Side-chain changes in a minibinder against HigA

A largely helical protein surface that mixes nonpolar and charged side chains poses a chemical problem: a binder must cover the oily parts without stranding polar groups away from water. The target here was a HigA family addiction module antidote protein from Hyphomicrobiales, and the binder was a 92-residue minibinder. All structures and outcomes were computed, so they are plausible predictions that no measurement has checked.

Target sequence: MTISKSPAIHPGEILRQLYLEPLDMSPYALAKHLNIPRTRIERIVTEKLGITADTALRLAKLFKTTPEYWLNLQNAFDIKSAVAVLEADLANIKELEAA

Starting binder: MSLEEYVIKWLKYLVDEESKESLKQLLRFSFKIVQVKLEKKSAKQIELGNVSAKIAKELGVEIDNIEKLTDEEIEEIVDKLADKILEKYLNQ

In silico complex, binder last:
Amino acid sequence: MTISKSPAIHPGEILRQLYLEPLDMSPYALAKHLNIPRTRIERIVTEKLGITADTALRLAKLFKTTPEYWLNLQNAFDIKSAVAVLEADLANIKELEAA
Amino acid sequence: MSLEEYVIKWLKYLVDEESKESLKQLLRFSFKIVQVKLEKKSAKQIELGNVSAKIAKELGVEIDNIEKLTDEEIEEIVDKLADKILEKYLNQ
């Protein structure tokens, strides 16, 4: 079993480039749509903050996605980022009894 | 980086995560964004629709009038495209 080696991409980049820019929507406008503080969206789109379940549910409502779409993007980023740091340590973990 | 290059980058990223459903979510949005009623369509809204139609055509899926697709037609197209994208990029 291997973990993908493609680079880690923060979900804030996807939100900014493929959702906000095509809609001509500022982070401020998005925050107003979602009824959350502007700074949360600004930190997400500048890749300083991840997407929590609270944010994912709000994005899913506004953009008519599932919340899992956003959370899966966050999970992928977290895993790929962690693998880059942990690869040697993971190699030292032995699998439990082989099937 | 052009919008088309960004779209391809993101499709490949989602293929690496092996999530057909995530591919479908991105593709569904890219077709539906053309149908979002704004007082004026933004240049990037139109461009995203054109890029999505171009990618579909390159994969053998012709779309004649993206603005008039029903939700059912979009879902059928998106499902087919997700399969073709997985087939194309999983072998690279």

Each mutant was made from, and compared with, the best design so far, called the template.

K9L left the binder's predicted hold on the target about as it was. In binder helix 1, K9 had touched target I9 and formed a salt bridge with target E13. Leucine kept neither contact, suggesting that they contributed little. The change was not kept.

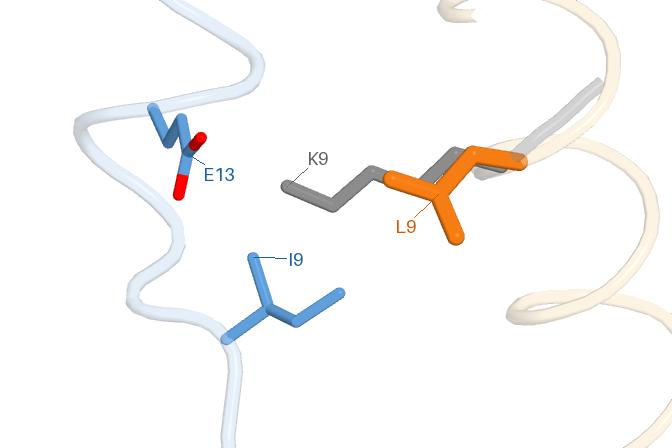
K9L beside target I9 and E13, with the old side chain gray, the new one orange and target residues blue. The close-ups each come from a single predicted structure, whose polar contacts are dashed; only those that persist from model to model count as bonds in the text.

The mutant carrying W10N was predicted to underperform the template. The tryptophan had lain against target I9, E13, I14 and L18, whereas the mutant could not be placed reliably. A small polar amide was probably a poor cover for this mostly nonpolar patch.

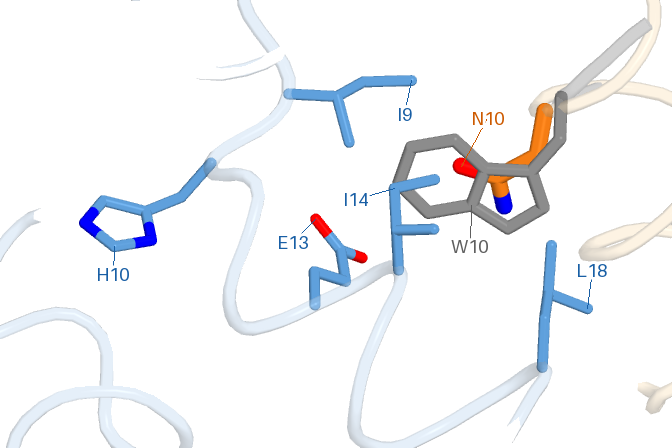
W10N with target I9, H10, E13, I14 and L18.

Predicted affinity was maintained following Q45Y, in helix 3. Tyrosine rested on target P22, while the hydrogen bonds from binder Q45 and S42 to that proline's backbone disappeared. New packing may have offset the lost bonds, and the template stayed.

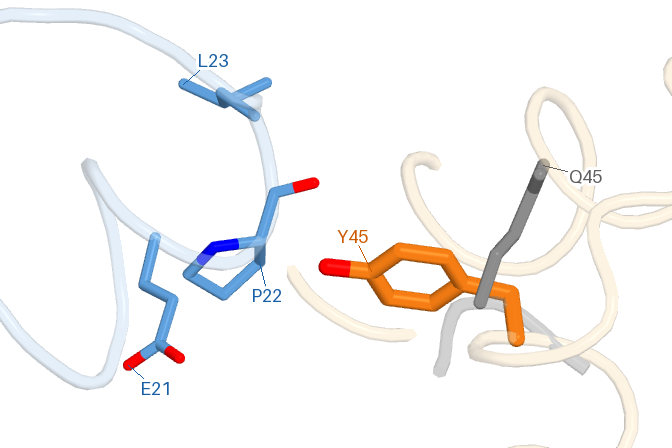
Q45Y near target E21, P22 and L23, with the old binder laid onto the new pose.

Following E17D, the modelled complex was about equally stable. Binder E17 had touched target A76 and paired with target K80. Aspartate, one carbon shorter, made no lasting contact, so that salt bridge appeared dispensable. The template kept its glutamate.

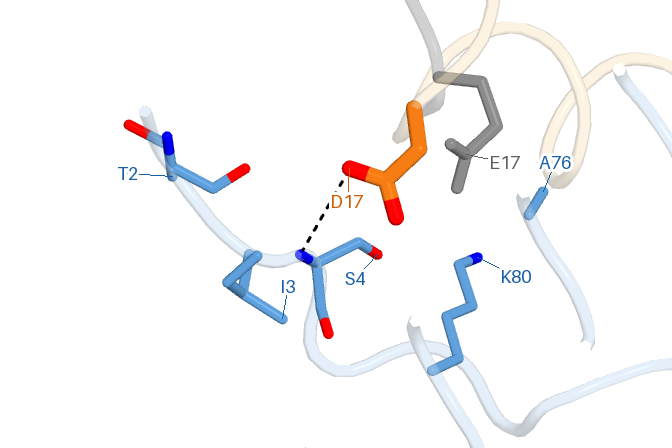
E17D with target S4, A76 and K80.

After K37N, the expected affinity was about the same, and the change was set aside. Neither residue at this binder loop position engaged the target steadily, which probably explained the indifference.

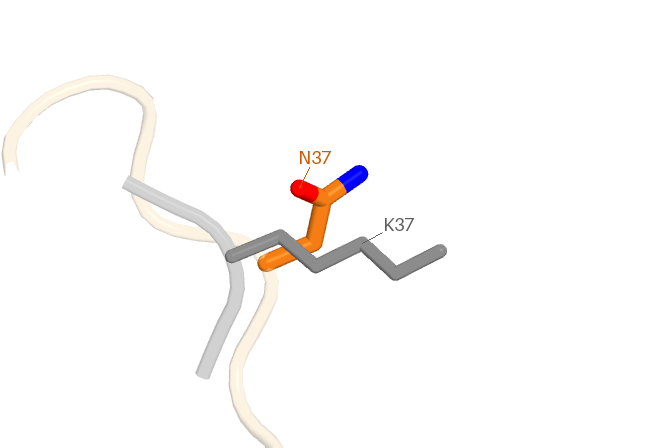
K37N, with no target residue close enough to draw.

The prediction for Y6R with F29K was no real difference. Arginine kept the tyrosine's contact with target Q17, adding a hydrogen bond to it and a salt bridge to target E13. In helix 2, lysine stayed against target Y19 but traded L23 for F63, bonding to its backbone. Losses elsewhere, including the bridge from binder E17 to target K80, may have cancelled these gains. Neither change was kept.

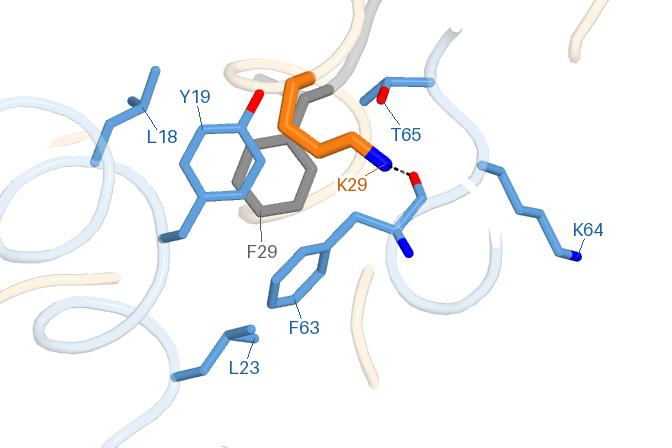
F29K among target Y19, L23 and F63.

K44L with Q45D loosened the predicted hold. Binder K44 had formed a salt bridge with target E21, and both original residues had engaged target P22. The mutant had no dependable bound arrangement. Removing a positive charge and adding a negative one near E21 plausibly hurt, though neither change was tested alone.

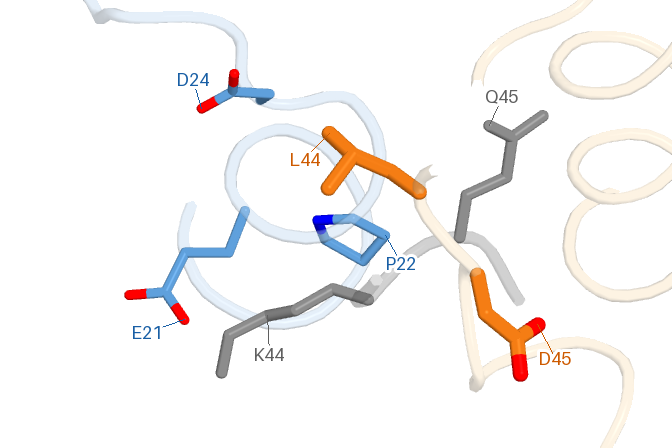
K44L and Q45D near target E21, P22 and D24, with the mutant laid onto the earlier design's pose.

The binder carrying E17W roughly matched the template in modelled binding and was not adopted. Tryptophan gave up the salt bridge but spread across target A76, I79 and K80. As with aspartate, the position seemed tolerant, and covering more surface brought no evident reward.

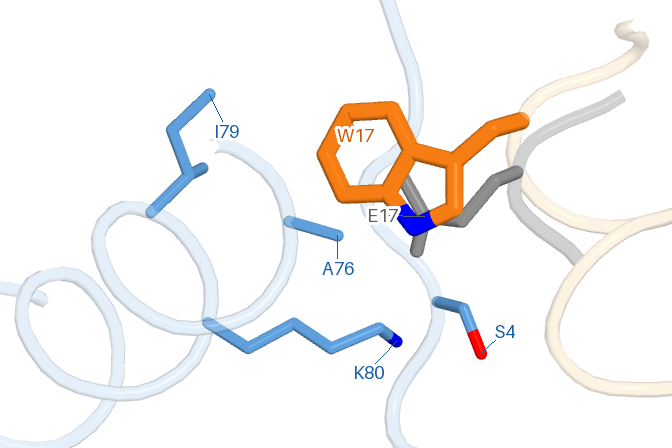
E17W with target S4, A76, I79 and K80.

Computed affinity decreased following Y13R with S22W. Binder Y13 had hydrogen-bonded to the backbone of target I9 and leaned on I9 and K80, while binder S22 sat against target Y69. The mutant's placement was uncertain. Losing the ring or crowding the serine's site could each have been responsible.

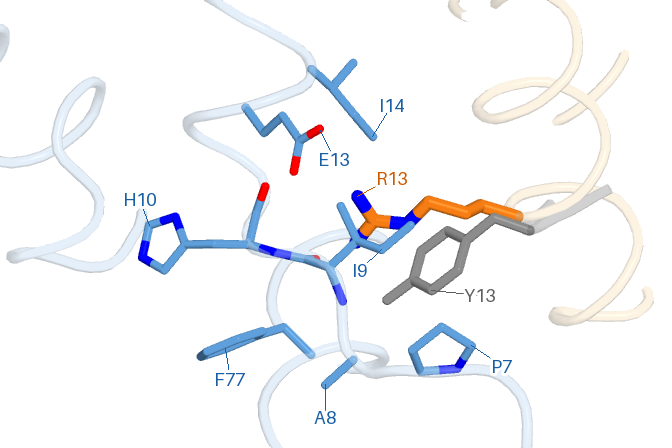
Y13R near target A8, I9 and F77, with the mutant laid onto the earlier design's pose.

Following Q25F, the complex was predicted to be less stable. The glutamine, in helix 2, had rested against target T65 and Y69. No trustworthy pose emerged for the mutant, but a rigid ring may have suited these hydroxyl-bearing neighbours less than a flexible amide did.

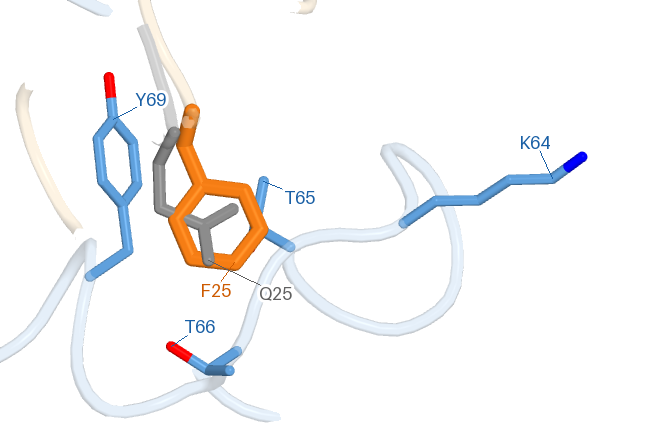
Q25F with target K64, T65, T66 and Y69.

After L14F, the predicted affinity was much higher. Leucine in helix 1 had only grazed target L73, whereas phenylalanine reached target I14, Y69 and L73. The larger ring apparently filled a nonpolar hollow, outweighing contacts lost by binder Y13 and D16. This mutant became the template.

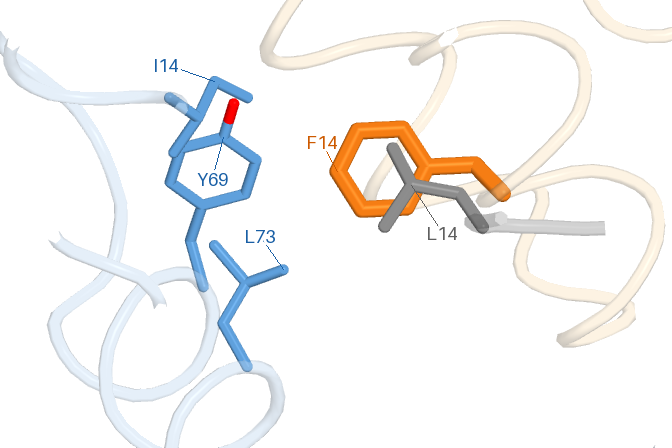
L14F with target I14, Y69 and L73.

The prediction for E18V was a gain in affinity. Glutamate had made no steady contact, but valine, a helical turn from binder F14, settled against target N72 and L73. It probably extended the same nonpolar patch, and it was carried forward with F14.

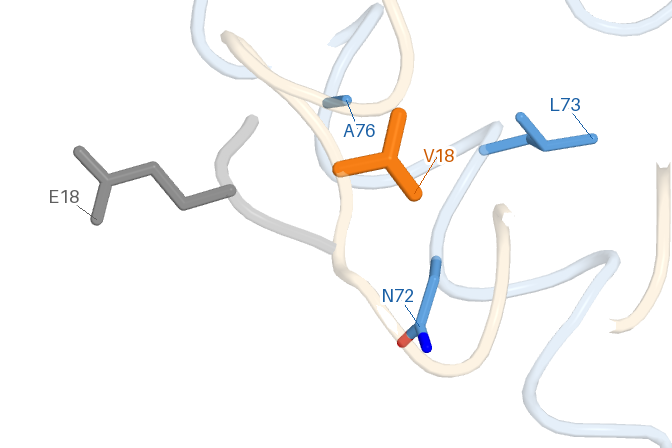
E18V near target N72, L73 and A76, with the old binder laid onto the new pose.

K9W with K44H left the modelled hold looser. Tryptophan still touched target I9 but lost the salt bridge to E13, and histidine kept target E21 but lost P22. Since K9L had been harmless on an earlier template, suspicion fell on position 44, although the pair did not establish this.

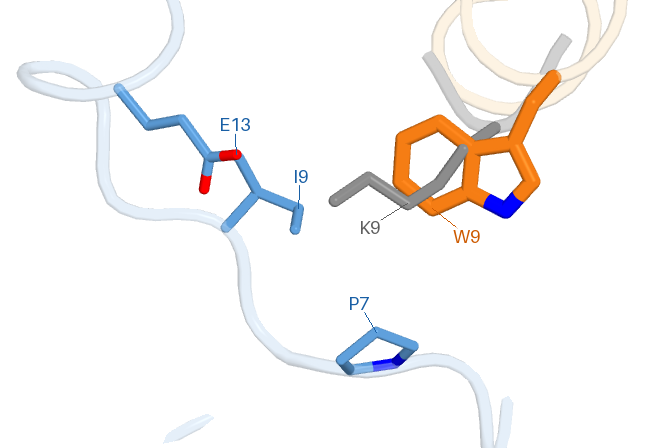
K9W with target P7, I9 and E13.

The mutant carrying W10V and F29T was predicted to outperform the template, and replaced it. Of the tryptophan's partners, target E13, I14, Q17 and L18, valine retained only L18. However, binder Y6 now reached L18 and hydrogen-bonded to E13, and binder F14 regained target I14. Threonine gave up target L18 and L23 but added a hydrogen bond to Y19. Smaller residues may have let their neighbours seat better, though neither change could be credited alone.

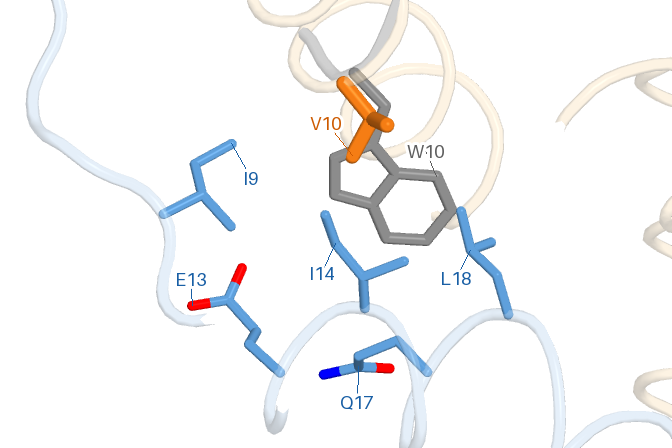
W10V with target I9, E13, I14, Q17 and L18.

Expected affinity was maintained following Y6F. The ring still lay on target E13, Q17 and L18, and the hydroxyl's bond to E13 was lost at little apparent cost, perhaps because water competed for it anyway. The template kept tyrosine.

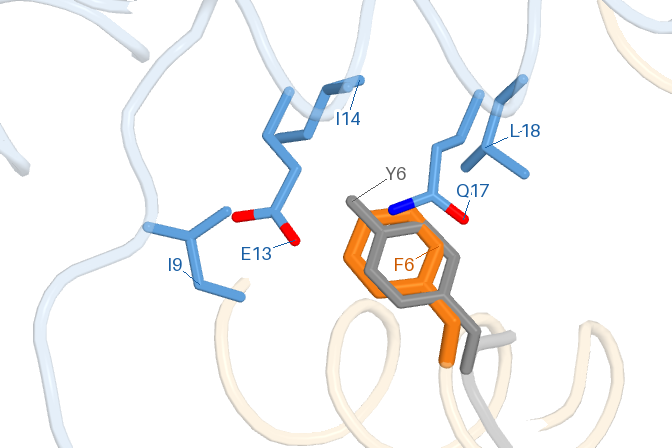
Y6F with target E13, Q17 and L18.

Following E17F with T29G, the computed complex was less stable. Phenylalanine touched target K80 without the salt bridge, and glycine lost both the packing and the hydrogen bond with target Y19. Position 17 had tolerated earlier changes, so glycine, which also tends to destabilize helices, was the likelier cause.

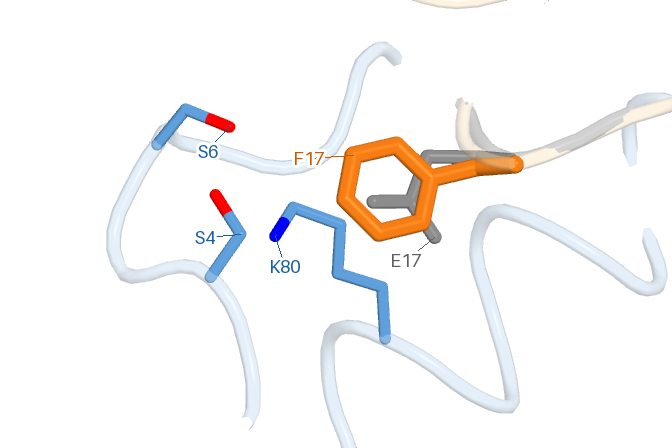
E17F with target S4, S6 and K80.

After L26W with S42F, the predicted affinity was far lower. Tryptophan in helix 2 met target L18 instead of Y69, and phenylalanine in the loop lost the serine's hydrogen bond to the backbone of target P22. Binder Y6 and V10 also came away from L18. Crowding, the missing bond or both may have done the damage.

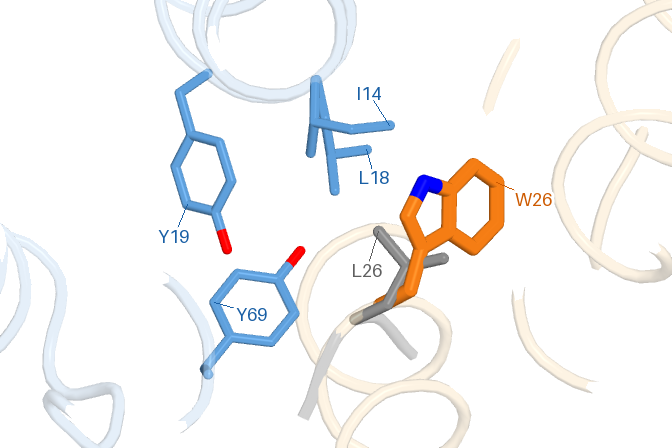
L26W with target I14, L18, Y19 and Y69.

The best design overall carried W10V, L14F, E18V and F29T, and was predicted to bind far better than the start.

Final binder: MSLEEYVIKVLKYFVDEVSKESLKQLLRTSFKIVQVKLEKKSAKQIELGNVSAKIAKELGVEIDNIEKLTDEEIEEIVDKLADKILEKYLNQ

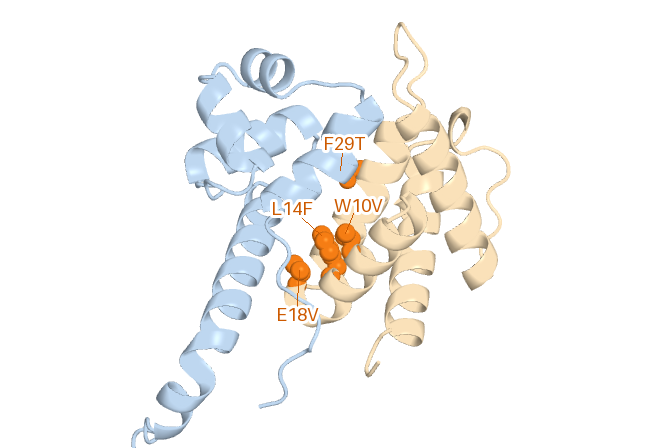
The final complex, with the target pale blue, the binder pale orange and side chains that differ from the start as orange spheres.

The predictions favored, above all, nonpolar cover from binder helix 1: phenylalanine at position 14 against target I14, Y69 and L73, and valine at 18 beside it. Binder position 10 seemed to need nonpolar character more than bulk, and valine there did well together with threonine at 29, which bonded to target Y19. The best design also retained binder Y13 against target I9, S22, Q25 and L26 around target Y69, and S42 and K44 near target E21 and P22, although of these only Q25 was tested alone.

Binder positions 6, 9, 17 and 37 appeared tolerant, and the salt bridges from 9 and 17 counted for little. The predictions disfavored asparagine at 10 and phenylalanine at 25. Less certainly, because the changes came in pairs, they argued against arginine at 13, large rings at 22, 26 or 42, glycine at 29, and losing the lysine at 44 or placing an acid beside it.